# Side-chain swaps in a nanobody against a putative Helicobacter pylori protein

The target was a putative protein from Helicobacter pylori, possibly a single domain of it, and the binder was a 115-residue nanobody.

Target sequence: MAFIAFRAYRYGEENITIENLPTLEKNFFNKHNNSALEFLKESIHSKKNTEKWYKWGKTLNYLLYEYELYHNPETTLNFDGSIESIEHILPQKPDQGYSAKEKNWAKNPHVVHALGNLLLIPKNANSSLSNKPFDEKRKEYLKGSYSEKEVAKNASFGITEIQKRSEKLLDFLIARYRIVELVGENAIKAFKNALLKEIK

Starting nanobody: EVQLVESGGGLVQTGDSLRLSCAASGSTYNIILEAWFRQAPGKQRELVARVYYGADDKYADFAKVRFTISRDTAKQTVYLQMSSLRPEDTAVYYCAVRKGGTLYWGQGTQVTVSS

Co-folded model of the target and the binder:
């Protein structure tokens, strides 16, 4: 995750261009005196891997924005945290419309903060939807971005859907930032399995 | 701020080729995506092709075989090579770039393909 976080963090916080991104990445690795494989191994063994997604701030916004932009070049979503915010699809504090099982899932940080449970939406929409049942939120997602409409295709949004979306987003990010070229397929497979197995 | 100037449109015959150019100037920092769109009379604007930094190019189904998008980074110019043109390709063609979170548009260039 350090490489994905580095590329996305730099792009969200710096004046990154198509032309300068390769140089910035080279300087990052030279400055830190670490290999790509060492950064990935550290990420695999972190007890807080899935919780780190939610705490990434502008970097997470940018990762989810790139997924949206890749699928919809005309998107009106942005990655600016003053305009857009991170929605928990399964909310952190589910209201009475959720089952006891769903409320129990929301108590597990590996579920509620999983990448596949996080969605970039307009900030005002997030405040009005936050704890509501998926059936209600789904109606608003159908009016929104590509990412929102994609989530809304699910009839319900529990562990299985969070796992599937987490893998889909990880696969996009791994391809987008060419992580396989840096660390190899076996390391990527181990990394994905380590992150996804905690969603239960 | 980015300024986009399209050129290369015109009136051509069925089966002809055209090359559209889009020159970008001004502040070109943080451009992540460059694209061609088109809008035919009475229709909604539609993607033709796009370049997304670090990813494969994407084409609309009607463009996959006949059109090629390419970029000259040194000249800050994106191209659309169109071949085997048909009357249904008649439209205003727009260049667009995504700088940061903002999508910038050119004024468009008319392509008309006669029977």
């Amino acid at each position: 995750m350090a490489f994905i976080a580095f590329r996305a963090y730099r792009y969200g916080e710096e004046n990154i261009t198509i032309e300068n991104l390769p140089t910035l990445e080279k300087n990052f690795f030279n400055k830190h005196n670490n290999s790509a494989l060492e950064f990935l191994k550290e990420s695999i063994h972190s007890k807080k891997n899935t919780e780190k997604w939610y705490k990434w701030g502008k970097t997470l916004n940018y990762l989810l924005y790139e997924y949206e932009l890749y699928h919809n070049p005309e998107t009106t979503l942005n990655f600016d945290g003053s305009i857009e915010s991170i929605e928990h699809i399964l909310p952190q504090k589910p209201d009475q419309g959720y089952s006891a099982k769903e409320k129990n899932w929301a108590k597990n940080p590996h579920v509620v903060h999983a990448l596949g449970n996080l969605l970039l939406i307009p900030k005002n929409a997030n405040s009005s939807l936050s704890n509501k049942p998926f059936d209600e939120k789904r109606k608003e997602y159908l009016k929104g971005s590509y990412s929102e409409k994609e989530v809304a295709k699910n009839a319900s949004f529990g562990i299985t859907e969070i796992q599937k979306r987490s893998e889909k987003l990880l696969d996009f990010l791994i391809a987008r930032y060419r992580i396989v070229e840096l660390v190899g397929e076996n390391a990527i497979k181990a990394f994905k399995n380590a992150l996804l197995k905690e969603i239960k | 701020e980015v300024q986009l100037v399209e050129s290369g449109g015109g009136l051509v015959q069925t089966g002809d080729s055209l090359r559209l150019s889009c020159a970008a100037s001004g502040s070109t920092y943080n451009i992540i995506l460059e694209a061609w769109f088109r809008q035919a009379p009475g229709k909604q604007r539609e993607l033709v092709a796009r370049v997304y930094y670090g990813a494969d190019d994407k084409y609309a189904d009607f463009a996959k075989v006949r059109f090629t998008i390419s970029r000259d980074t040194a000249k800050q110019t994106v191209y659309l090579q169109m071949s085997s043109l048909r009357p249904e390709d008649t439209a205003v063609y727009y260049c667009a770039v995504r700088k940061g979170g903002t999508l910038y548009w050119g004024q468009g260039t008319q392509v008309t393909v006669s029977s």

The site lay along the target helix bearing Y65, E66, L69 and Y70 and the following loop at P73, E74 and T75, with R176 and residues 15 to 19 also in contact. Numbering is sequential along each chain and follows no antibody scheme. Every structure and binding outcome here was computed, with nothing tested experimentally. Each variant was built from, and compared with, the best design so far, called the baseline.

## A55L

Binder A55, in CDR2, touched only target Y70. With leucine there, predicted affinity was higher, and this variant became the baseline. The pose shifted, and L55 reached target F172, A175 and R176 as well as Y70. Covering this largely nonpolar patch probably outweighed the contacts lost elsewhere, including binder Y53's backbone hydrogen bond to target R176.

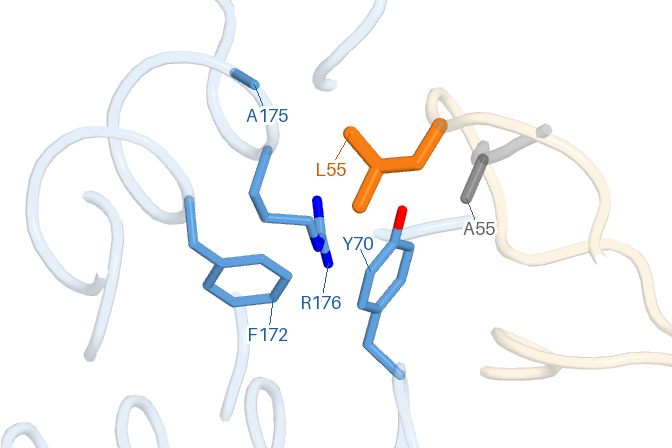
A55L beside target Y70, F172, A175 and R176, with the old side chain gray, the new one orange and target residues blue, as in all close-ups. Only one of the repeated predictions is pictured each time, with dashes for its possible hydrogen bonds; a bond that most other predictions lack is treated as absent in the text.

## R98L/G101V

In CDR3, R98 lay against target L69 and hydrogen-bonded to the backbone of P73 and T75, while G101 grazed target Y65 and F79. The pair of swaps was predicted to be severely damaging. No reliable pose emerged. Leucine's side chain cannot donate hydrogen bonds and valine restricts the backbone, so either could have been responsible.

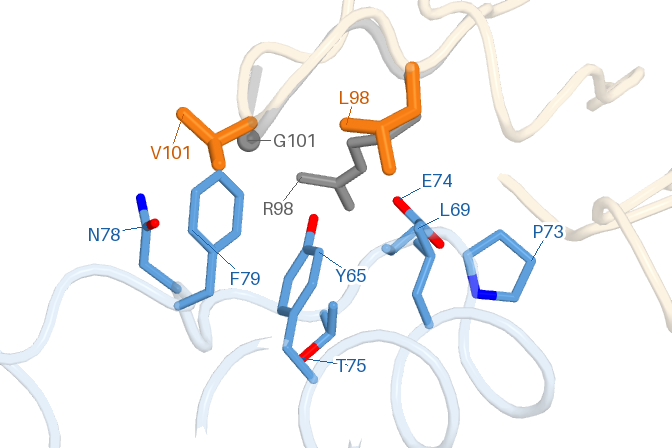
R98L/G101V laid onto the earlier pose, near target Y65, L69, P73, T75 and F79.

## G54A/L55Y/D56L

Binder L55 covered the Y70 patch, and its neighbors G54 and D56 brushed target R178 and Y70, respectively. Predicted affinity fell. In a shifted pose, L56 took over the patch, Y55 moved to target R176 and R178, and A54 made no lasting contact. Binder Y52 lost its hydrogen bond to the target E66 backbone, so the rearrangement may have cost more than it returned.

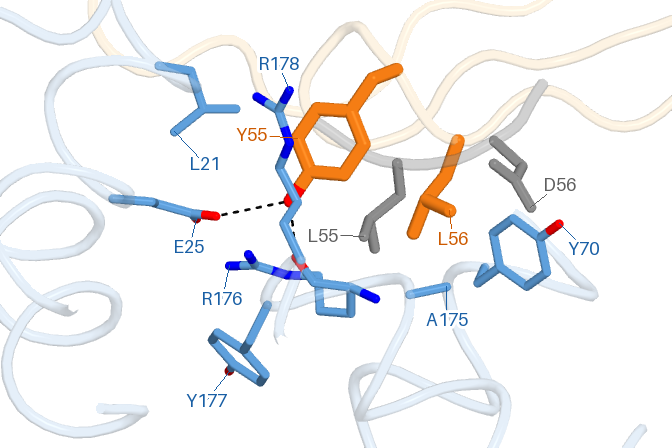
L55Y and D56L near target Y70, A175, R176 and R178, with the old binder laid onto the new pose.

## L33Y

Binder L33, in CDR1, rested against target L69 and P73. Tyrosine was predicted to be highly damaging. It kept both contacts and added a hydrogen bond to the P73 backbone, but the pose moved and target E74 lost its salt bridge with binder R45 and its contact with L103. The ring was probably too bulky for this position.

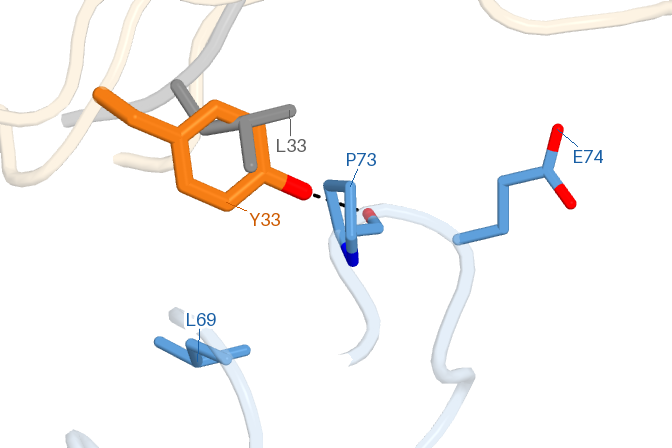
L33Y beside target L69, P73 and E74.

## G101P

Binder G101 made only glancing contact with target Y65 and F79. Proline gave lower predicted affinity. It settled against F79 in a shifted pose, which does not itself explain the decline, although CDR3 may have needed glycine's flexibility.

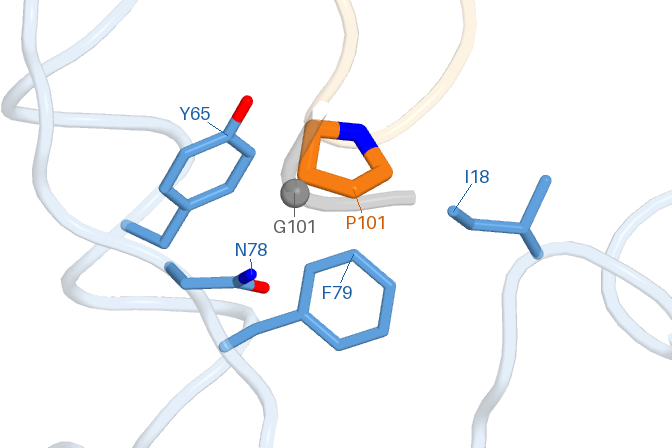
G101P near target Y65, N78 and F79.

## N30L/I32D

In CDR1, N30 had no consistent partner, while I32 leaned on target L69. Predicted affinity dropped sharply, and the complex could not be modelled with confidence. Placing a carboxylate against leucine was a plausible cause, though neither swap was tested alone.

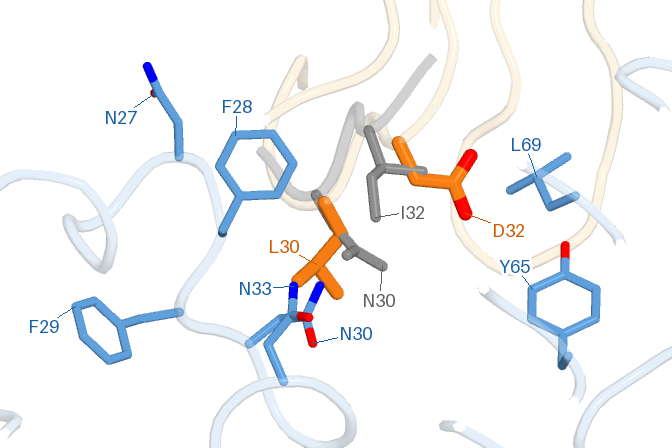
N30L/I32D laid onto the earlier pose, near target F28, F29, Y65 and L69.

## G54N/R98N

Binder G54 skimmed target R178, and R98 touched target L69 and bonded to the P73 and T75 backbone. This combination was predicted to be advantageous and became the baseline. N98 preserved those contacts, showing that they did not require a positive charge. N54 lay against target R176 and R178, hydrogen-bonding to the former's backbone and to the latter. As the pose adjusted, binder Y53 met target R176 and binder G100 bonded to target N78. The added polar contacts may have helped, but credit could not be divided between the swaps.

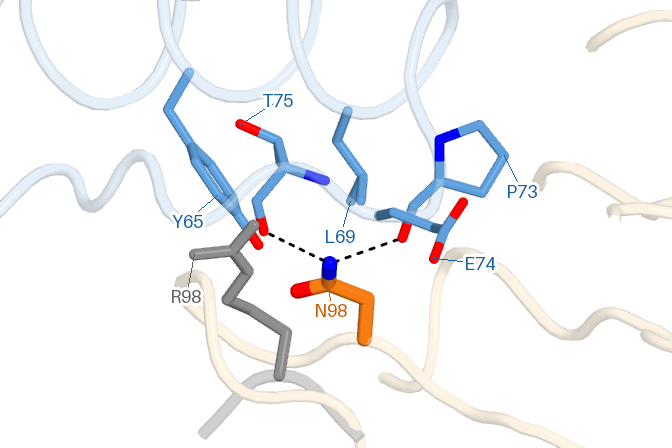
R98N beside target L69, P73 and T75.

## Y29S

Binder Y29, in CDR1, lay against target P22 and K26. Serine was predicted to be tolerated, with no clear change, and the baseline stayed. S29 only brushed target F28. In the altered pose, binder N98 exchanged its bonds to the target loop for one to Y65, while binder N30 and I32 found new contacts, which perhaps balanced the losses.

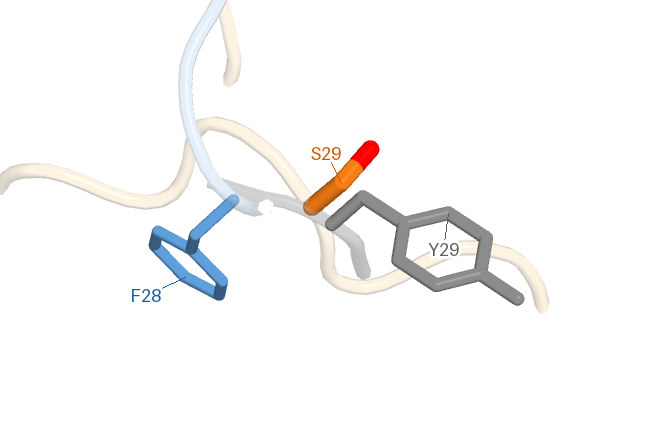
Y29S near target F28, with the old binder laid onto the new pose.

## Y52R

Binder Y52, in CDR2, hydrogen-bonded to the side chain and backbone of target E66 and covered L69 and Y70. With arginine, predicted affinity was far lower. The model found no dependable pose. Although arginine might have paired with E66, it probably suited the nonpolar surface of L69 and Y70 poorly.

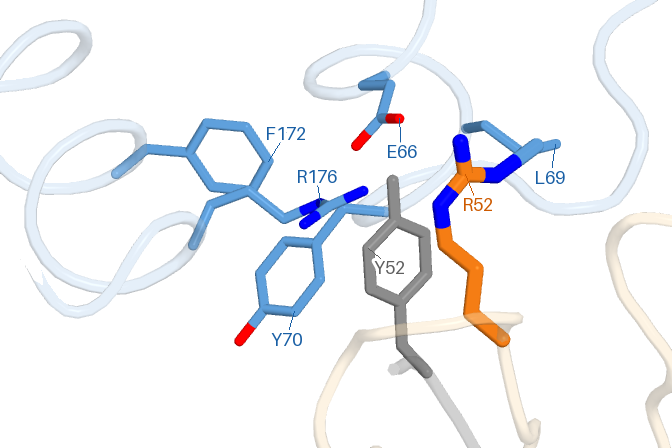
Y52R near target E66, L69, Y70, F172 and R176.

## Y52F/Y53E/G100L

Binder Y52 held target E66, L69 and Y70, Y53 touched target R176, and the G100 backbone bonded to target Y65 and N78. Predicted affinity rose, and all three swaps were carried forward. F52 gave up the E66 bonds but kept L69 and Y70 and added F172. E53 stayed against R176, while binder N54 lost its bond to R178. L100 reached a new group of target residues, R10, F28, F29 and F79. Burying leucine among these rings was a likely benefit, though no variant isolated it.

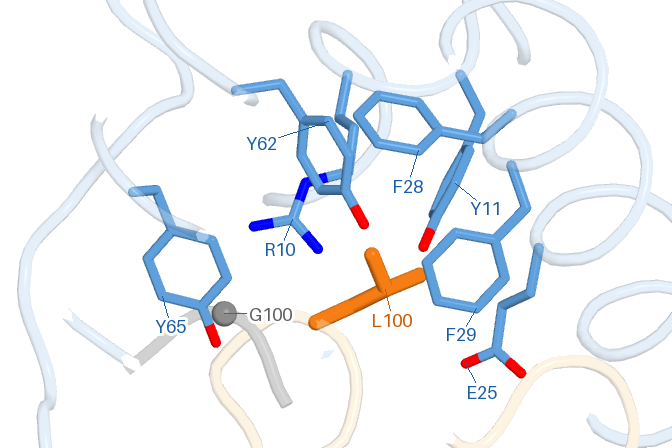
G100L near target R10, F28, F29 and Y65.

## L55A/D56N/K99E

Binder L55 filled the Y70 patch, D56 grazed its edge, and K99 formed a salt bridge with target E25 while touching F29. These swaps were predicted to be strongly damaging. A55 reached only Y70, and N56 remained peripheral. E99 lost both of lysine's partners, possibly through repulsion by E25, and binder L100 left target F28 and F29. Two nonpolar contact areas thus shrank together.

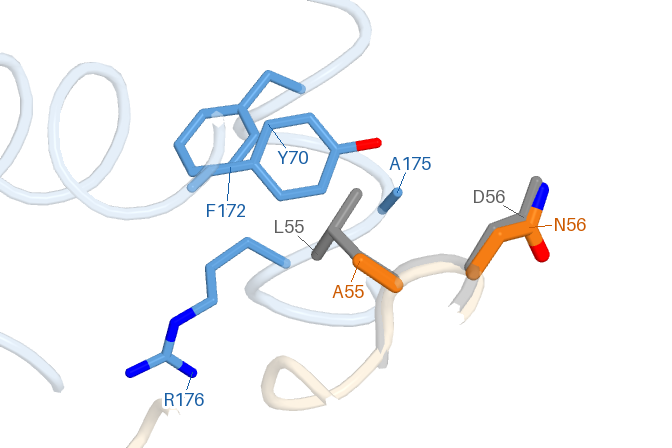
L55A and D56N beside target Y70, F172, A175 and R176.

## Y29F/F52L/D56L

Binder Y29 touched target K26 and hydrogen-bonded to target N30, F52 covered target L69, Y70 and F172, and D56 brushed Y70. Much lower affinity was predicted. Binder F29 had no stable partner, L52 lost L69, and L56 joined the Y70 patch. Binder E53 gained a salt bridge with target R176 but approached the like-charged E66, while the R45 salt bridge and N54's hold on R176 disappeared. A second leucine may have crowded CDR2, though the other swaps could also have contributed.

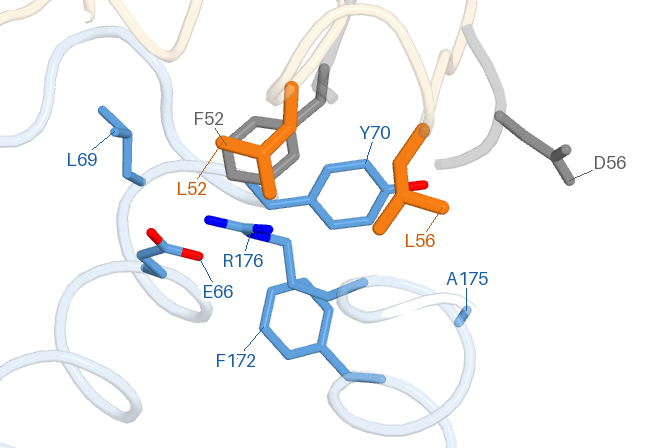
F52L and D56L near target E66, L69, Y70, F172 and R176.

## L33W/L103H

Binder L33 sat against target L69 and P73, and L103, in CDR3, against target E74. The prediction was a steep loss of affinity. W33 retained leucine's contacts and H103 bonded to the P73 backbone, but binder N98 lost its bonds to P73 and T75. Excess bulk at position 33 would agree with L33Y, although histidine may also have displaced N98.

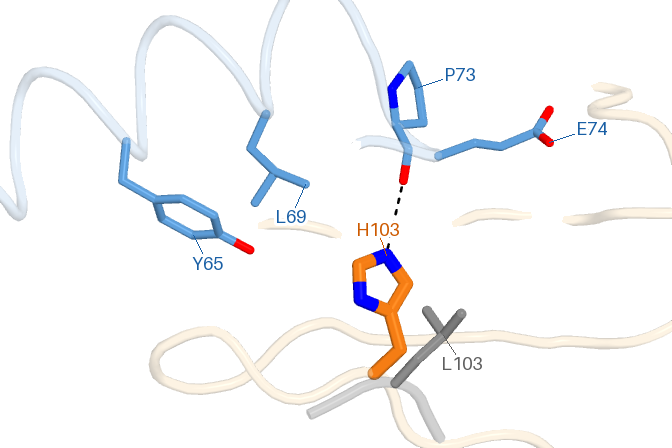
L103H near target L69, P73 and E74.

## K58P/K99G/L103I

Binder K58 skimmed target H71, K99 engaged target E25 and F29, and L103 touched target E74. Together the swaps were predicted to be very damaging. No trustworthy pose was obtained. Removal of the K99 salt bridge and backbone strain from proline were both possible causes.

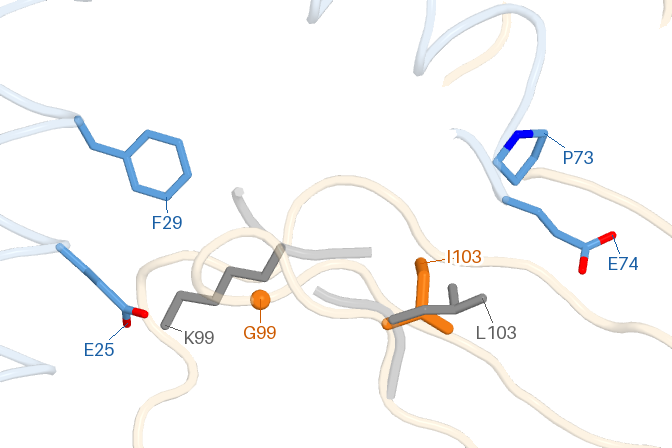
K99G and L103I laid onto the earlier pose, near target E25, F29, P73 and E74.

## N30Y/D56K/L100F

Binder N30 touched target F29, D56 grazed target Y70, and L100 nestled among target R10, F28, F29 and F79. Predicted affinity was markedly lower. Y30 and K56 made only marginal contacts, and F100 kept F79 alone. The salt bridge from binder K99 to target E25 also broke. The rigid ring may have fitted the space less well than leucine.

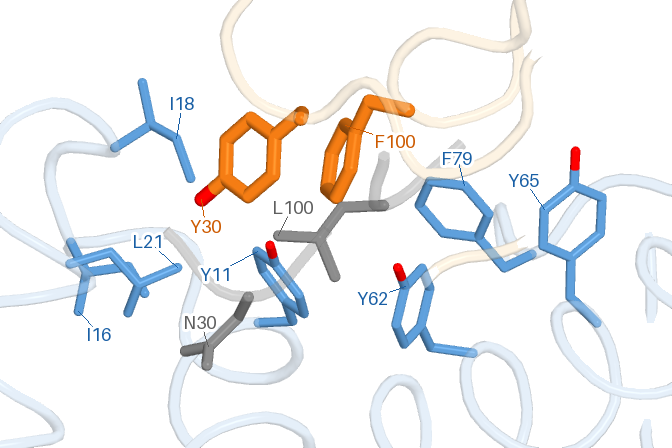
N30Y and L100F near target I16, I18, L21, Y65 and F79.

## L100D/G101T

Binder L100 occupied the phenylalanine cluster, and the G101 backbone bonded to target Y65. This variant had lower predicted affinity. D100 merely brushed target R10 and Y11, T101 rested against target Y65 and F79, and binder N98 lost its bonds to the target loop. Aspartate probably suited the aromatic surroundings poorly, though replacing G101 had also been unfavorable on its own, with proline.

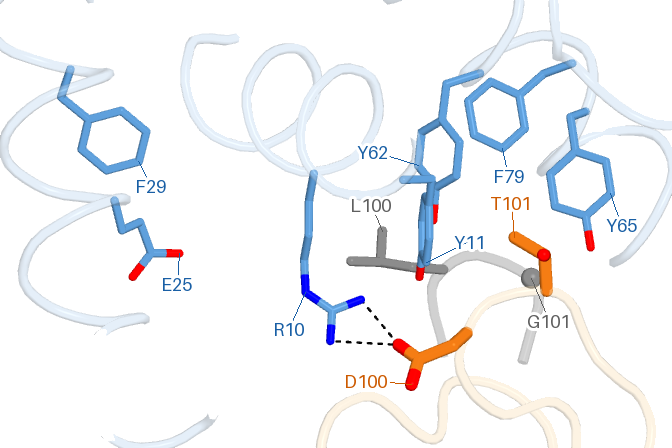
L100D/G101T near target R10, Y11, F29, Y65 and F79.

## Y29V/L55M

Binder Y29 contacted target K26 and N30, and L55 covered the Y70 patch. Predicted affinity was essentially unchanged, so the baseline was retained. V29 kept K26 without the hydrogen bond to N30, and M55 reached the same four residues as leucine. Methionine, similarly nonpolar and close in size, appeared to be an adequate substitute.

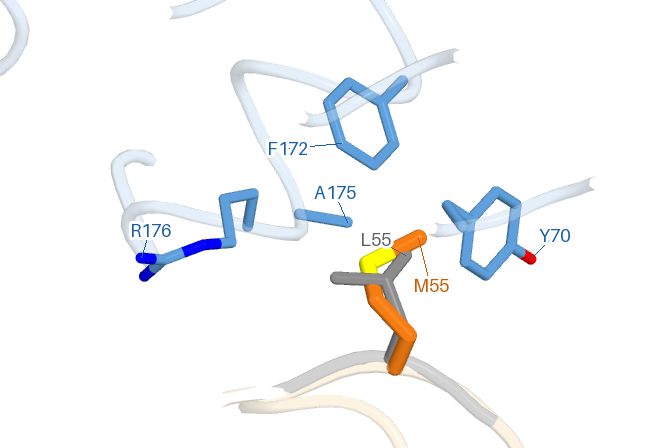
L55M beside target Y70, F172, A175 and R176.

## The resulting design

The best design carried Y52F/Y53E/G54N/A55L/R98N/G100L. Its predicted affinity was far higher than at the start, and its interface was modelled with confidence.

Final nanobody: EVQLVESGGGLVQTGDSLRLSCAASGSTYNIILEAWFRQAPGKQRELVARVFENLDDKYADFAKVRFTISRDTAKQTVYLQMSSLRPEDTAVYYCAVNKLGTLYWGQGTQVTVSS

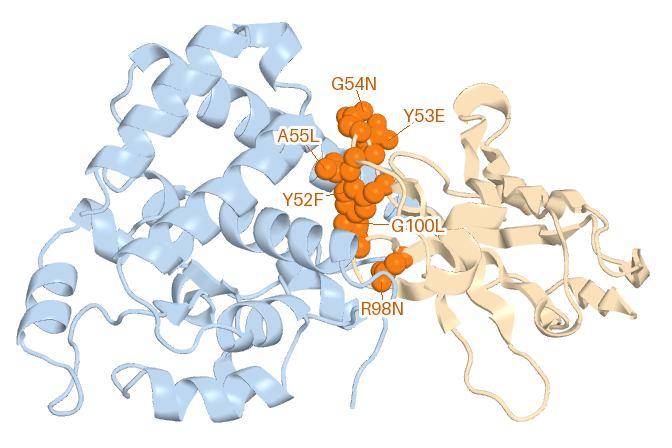
The whole final complex, with the target pale blue, the binder pale orange and side chains that differ from the start as orange spheres.

## What the target wants from a binder

The predictions favored nonpolar side chains of suitable size in two areas. Around target L69, Y70, F172, A175 and R176, these were an aromatic ring at binder position 52 and leucine or methionine at 55. Among target F28, F29 and F79, it was leucine at 100. Binder I32 and L33 covered L69 between them.

The favored polar contacts bordered these areas: binder N54 with the target R176 backbone, N98 with the P73 and T75 backbone, K99 with E25, and framework R45 with E74. Binder position 29 accepted smaller side chains.

The clearest things to avoid, each predicted to be damaging alone, were tyrosine at binder position 33, arginine at 52 and proline at 101. Combined swaps also argued, less directly, against acidic residues at 32, 99 or 100, phenylalanine at 100 and leucine at 56. A new contact was seldom predicted to pay off when it came with a loss of grip on the target loop from P73 to T75.